# Minibinder substitutions against bacterial RidA

The target is the bacterial enamine deaminase RidA.

Target sequence: MASKRQVVNIPGLAHRAPIPNGAKIGNMVFSSAISGRDTETDKLPEEPDRQAEALFRNIRTFMKNAGATPDNIAHMTVFLKEEKLRDSINKEWVKMFPDEKDRPARHAVTGELRGGMLFQIELIAVL

Starting minibinder sequence: GISDSDFSPADHERMRAVFRAIRKSGKPSPEDLEEAKEALRAYLKREKGYSDEQADALIDRYRR

All structures and binding effects here are computed rather than measured, so they may be mistaken.

## The two helices and the target's strands

E35D + L40F is predicted to diminish binding. In the starting design, binder E35 forms a salt bridge with target K4, and binder L40 rests against target M28 and F30, both on helix 2. The new design cannot be placed reliably on the target, so its contacts are unknown. Aspartate may be too short to reach K4, or phenylalanine too bulky for the leucine's space. The starting design remains the current lead.

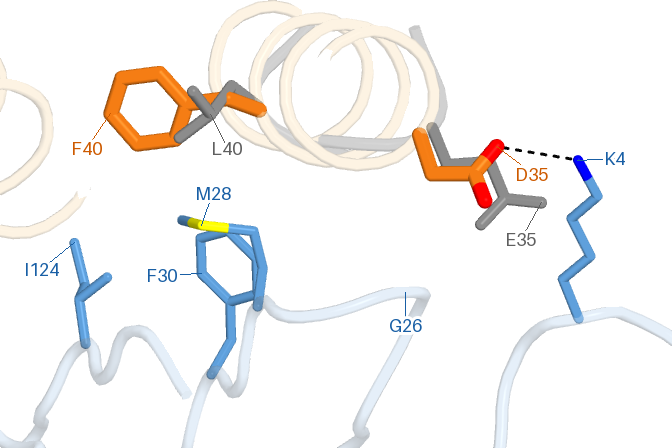
E35D + L40F near target K4, M28, F30 and I124, with old side chains in gray, new ones in orange and target residues in blue. These views use one predicted model apiece and draw its polar contacts as dashes; a bond that most other predictions lack is treated as absent in the text.

For A10L + E13L + R14N, on helix 1, the predicted effect is strongly negative. In the current lead, A10 touches target H107, E13 hydrogen-bonds to target H75, and R14 lies along target H75 and I124 while hydrogen-bonding to T77. No dependable placement emerges for the variant. Leucine cannot make the glutamate's hydrogen bond, and asparagine is much shorter than arginine, so lost polar contacts are a plausible cause.

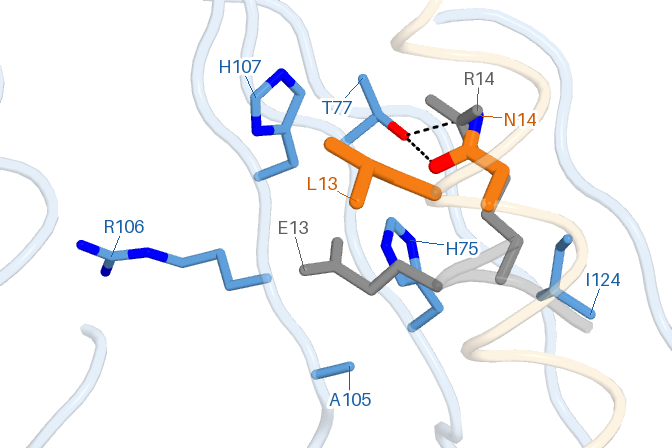
R14N and E13L, with target H75, T77, A105, H107 and I124.

R14F + E35L is expected to hurt binding. Hydrophobic side chains replace the arginine that bonds to target T77 and the glutamate that pairs with target K4. Neither replacement can form those interactions, which may explain the result, but the modelled complex is too uncertain to show what they do instead.

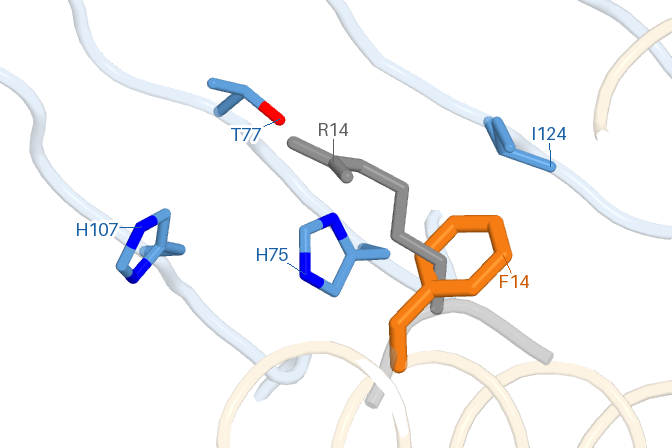
R14F beside target H75, T77, H107 and I124.

## Outer positions and loops

E34R + R63A is predicted to boost binding. Neither binder position, one on helix 2 and one in the C-terminal tail, keeps a consistent contact with the target before or after the change. The contacts therefore do not explain the gain, and neither substitution can be credited alone. This design becomes the current lead.

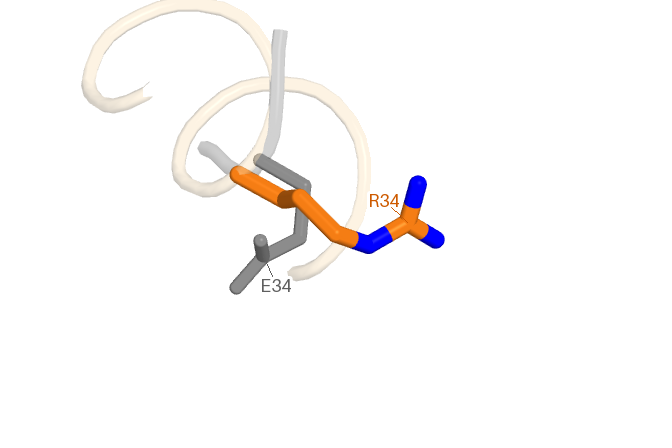
E34R, with no target residue near enough to show.

The predicted effect of G1S + P9E + P28Q is positive. These positions lie at the binder's N-terminus, on helix 1 and in the loop between the helices, and none engages the target steadily in either form. However, binder K27 gains a hydrogen bond to the backbone of target L127. Removing the neighboring proline might let the loop settle differently, though no design tests this alone. All three substitutions carry forward into the current lead.

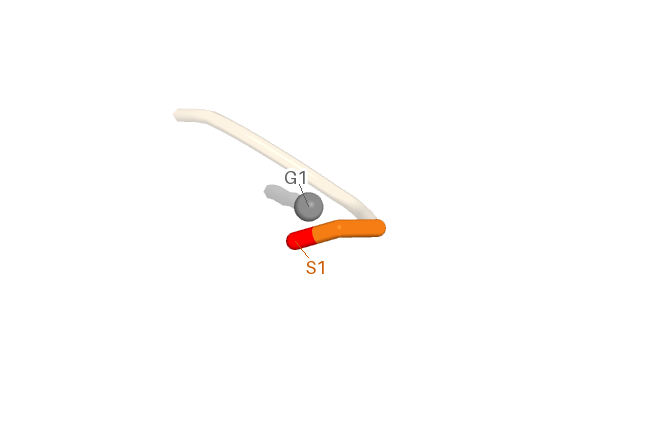
G1S, with no target residue within drawing range.

## The surfaces around target F30 and H75

E13Q + L40W + Y43M is expected to hurt binding badly. In the current lead, E13 bonds to target H75, L40 meets target M28 and F30, and Y43 covers target F30 and I124. The variant's position on the target is unresolved. Glutamine removes a charge, tryptophan adds considerable bulk and methionine gives up an aromatic ring, so either helix could be the source of the loss.

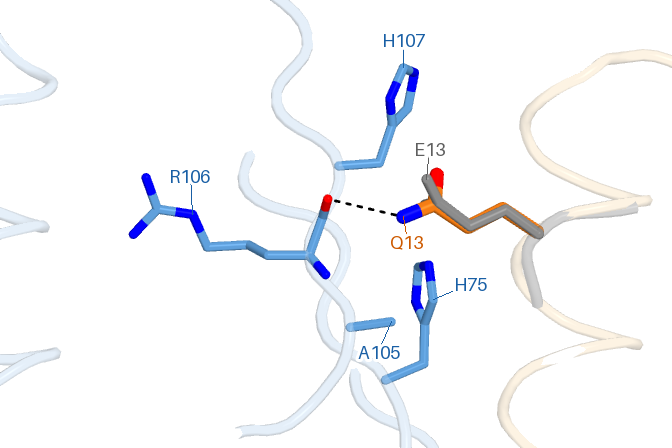
E13Q next to target H75, A105, R106 and H107.

S1G + L40I + Y43Q is predicted to diminish binding sharply. Binder position 1 still has no lasting target contact. I40 keeps target M28 but loses F30, while Q43 keeps F30 but loses I124. A β-branched isoleucine and a polar glutamine seem to cover this hydrophobic patch less fully than leucine and tyrosine.

Helix 1 is affected too: E13 loses target H75, and R14 loses its bond to target T77. Binder I22 and K27 pick up target M28 and N27 respectively, but binder E47 ends up near target E122, another negative charge.

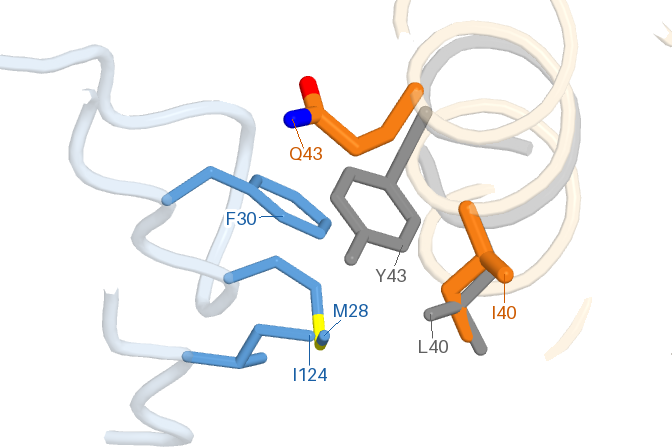
L40I + Y43Q against target M28, F30 and I124.

With A10L + E13V, the predicted effect is strongly negative. L10 still touches target H107, as the alanine does. V13, however, only grazes target H75 and cannot supply the glutamate's hydrogen bond. That loss is the more visible explanation, although a cost from the larger residue at position 10 cannot be excluded.

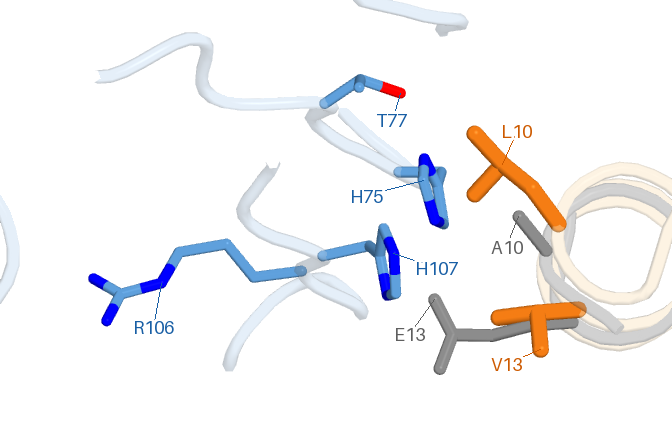
E13V and A10L, with target H75, T77, R106 and H107.

A10Y + E13L + S25F is expected to hurt binding severely. Y10 retains the contact with target H107, but L13 no longer holds on to H75. At the far end of helix 1, S25 only brushes target L127, and F25 makes similarly faint contact with D71, V126 and L127. Binder I22 gains target M28, while binder A17 loses H75, V18 loses M28 and K27 loses its bond to L127. The added hydrophobic bulk apparently does not make up for a poorer fit along the helix.

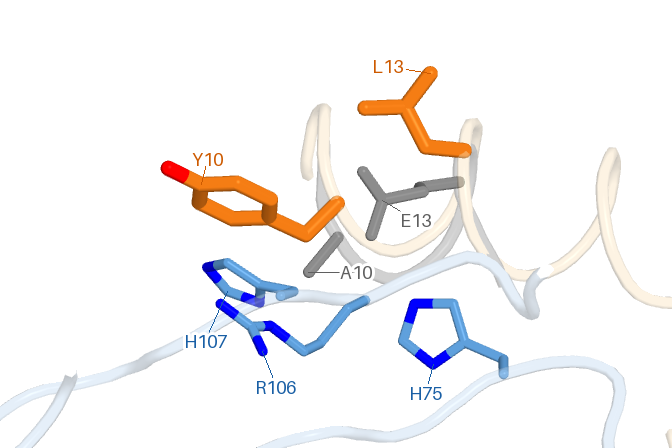
E13L and A10Y near target H75, R106 and H107.

## The edge near target V126 and the end of helix 2

A21Y + Y43M is predicted to diminish binding greatly. Binder A21 sits against target V126. Tyrosine keeps that contact, reaches N72 and A74, and hydrogen-bonds to the backbone of D71. Meanwhile, M43 holds target F30 but lets go of I124, the E13 and R14 hydrogen bonds to target H75 and T77 disappear, and binder E47 approaches the like-charged target E122. The new contacts at the edge may come at the expense of the central ones.

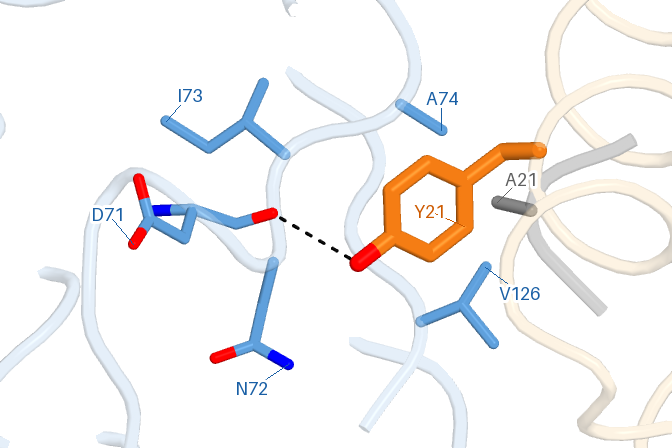
A21Y among target D71, N72, A74 and V126.

K48R is expected to help binding. Neither lysine nor arginine at this helix 2 position stays in contact with the target, and the charge is unchanged, so the contacts offer no explanation. The substitution joins the current lead.

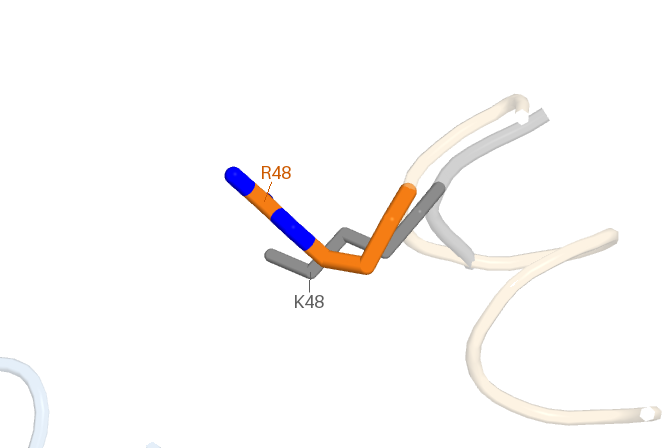
K48R, with no target residue close enough to appear.

The predicted effect of A17H + A21K is strongly negative. Binder A17 lies against target H75, whereas H17 contacts A105 instead. K21 keeps target V126, adds A74 and, like the tyrosine before it, bonds to the backbone of D71. Binder E13 loses its hydrogen bond to H75 and its packing against H75 and A105. Alanines at 17 and 21 probably let helix 1 lie close to the target, where larger residues would shift it.

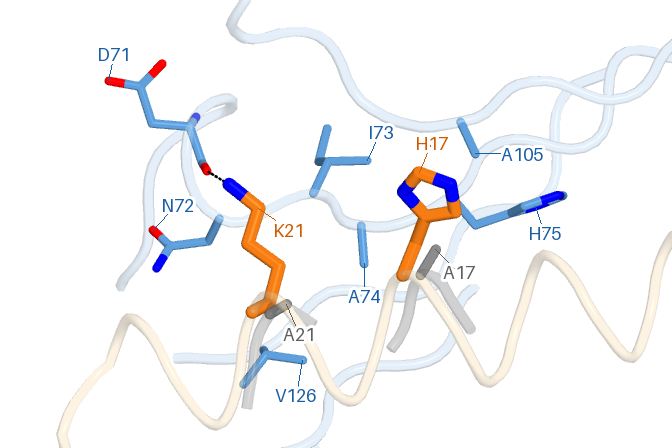
A21K and A17H, with target D71, A74, H75, A105 and V126.

## The rim of the interface and helix 1

E38M is predicted to leave binding essentially unchanged. On helix 2, the glutamate makes only glancing contact with target K4, and the methionine lies against target A2 instead. Trading one peripheral contact for another near the target's N-terminus seems to matter little, and the current lead keeps E38.

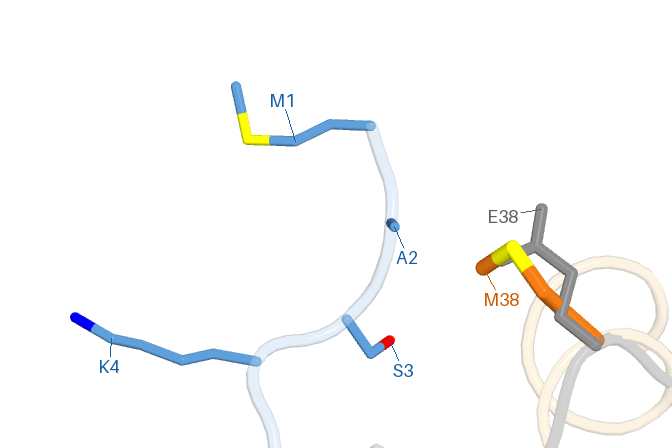
E38M beside target M1, A2, S3 and K4.

K24M is predicted to diminish binding. In the current lead, K24 on helix 1 forms a salt bridge with D102 in a target loop. Methionine is similarly long but uncharged, and it finds no lasting partner on the target. Because this is the only substitution in the design, it gives fairly direct support for a positive charge here.

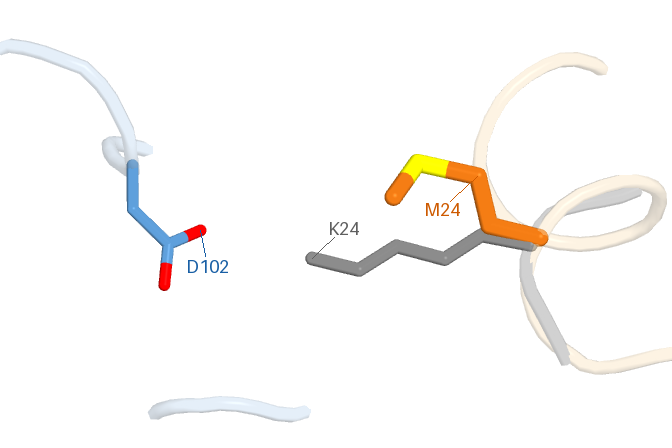
K24M near target D102.

A10P + F19G + R20A is expected to hurt binding. P10 still touches target H107, and binder positions 19 and 20 make no regular target contact before or after. The losses appear elsewhere: binder V18 leaves target M28, and K27 loses its bond to the backbone of target L127. Glycine in mid-helix, together with the loss of a large hydrophobic side chain, could loosen helix 1, and the proline may also alter its first turn.

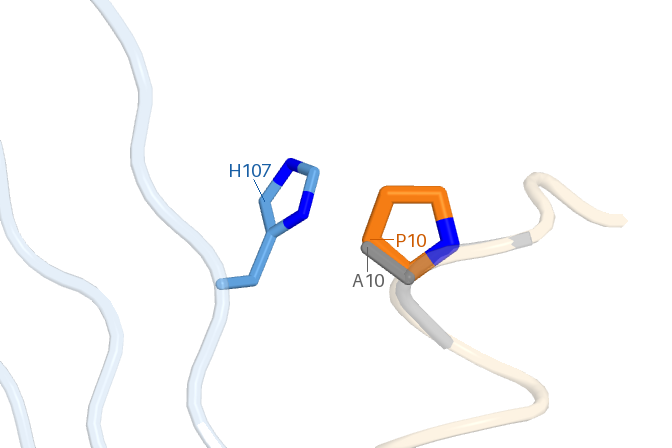
A10P next to target H107.

For A10K + I22A + K24E, the predicted effect is strongly negative. In the current lead, these binder positions meet target H107, V126 and D102 respectively. The variant cannot be located on the target with any certainty. Glutamate at 24 would be expected to repel D102, alanine at 22 offers V126 less hydrophobic surface, and lysine at 10 could crowd H107. Their separate effects are unknown.

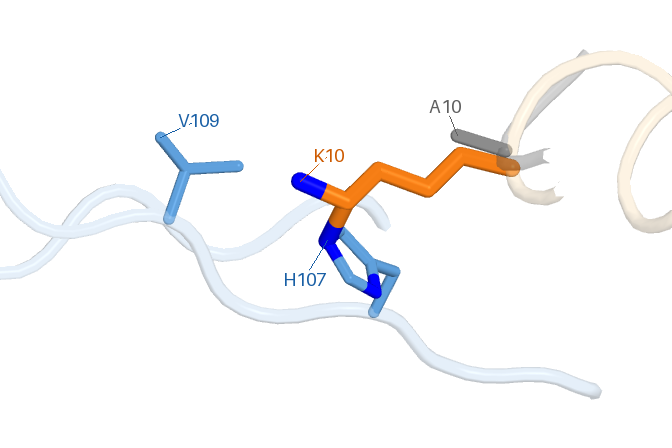
A10K near target H107 and V109.

## The overall lead and what RidA favors

The best design overall carries G1S + P9E + P28Q + E34R + K48R + R63A. It is predicted to bind much better than the starting design, and its interface is modelled with confidence.

Final sequence: SISDSDFSEADHERMRAVFRAIRKSGKQSPEDLREAKEALRAYLKRERGYSDEQADALIDRYAR

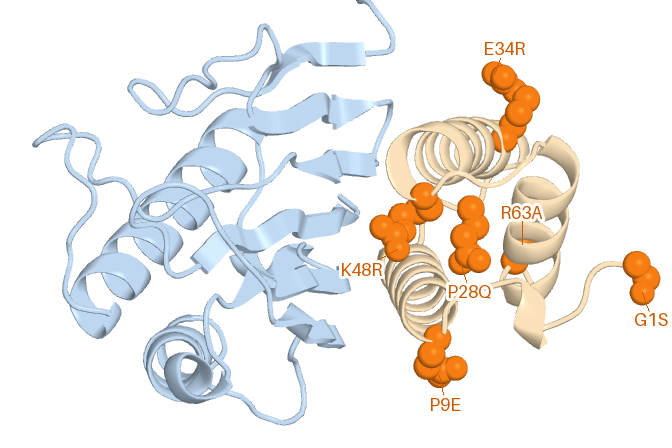
The final complex, with the target in pale blue, the binder in pale orange and side chains that differ from the start as orange spheres.

The predictions favor keeping the original contact face, since every gain comes from substitutions outside it. Most face positions are changed only in combination, so their individual preferences are inferred.

On helix 1, the favored side chains are long and polar at binder E13 and R14, for hydrogen bonds to target H75 and T77. They are small at A10, A17 and A21, against target H107, H75 and V126. Binder V18, which is never varied, supplies hydrophobic contact with target M28 and I124, and I22 does so with V126. At the rim, the predictions favor a positive charge at binder 24 for target D102, and the lead also uses K27 to bond to the backbone of target L127.

On helix 2, the target's hydrophobic patch of I25, M28, F30 and I124 is met by the small, untested A36 and A39, leucine at 40 and an aromatic tyrosine at 43. The fit has imperfections: binder R34 and R46 sit near the like-charged target K4 and R5, and the starting salt bridge from binder E35 to target K4 is absent from the final model.

The predictions argue against hydrophobic replacements for E13, R14 or K24, extra bulk at the helix 1 alanines, reshaping L40 or Y43, and glycine in the middle of helix 1. They favor preserving the bonds to target H75 and T77 over reaching for new contacts at the edge.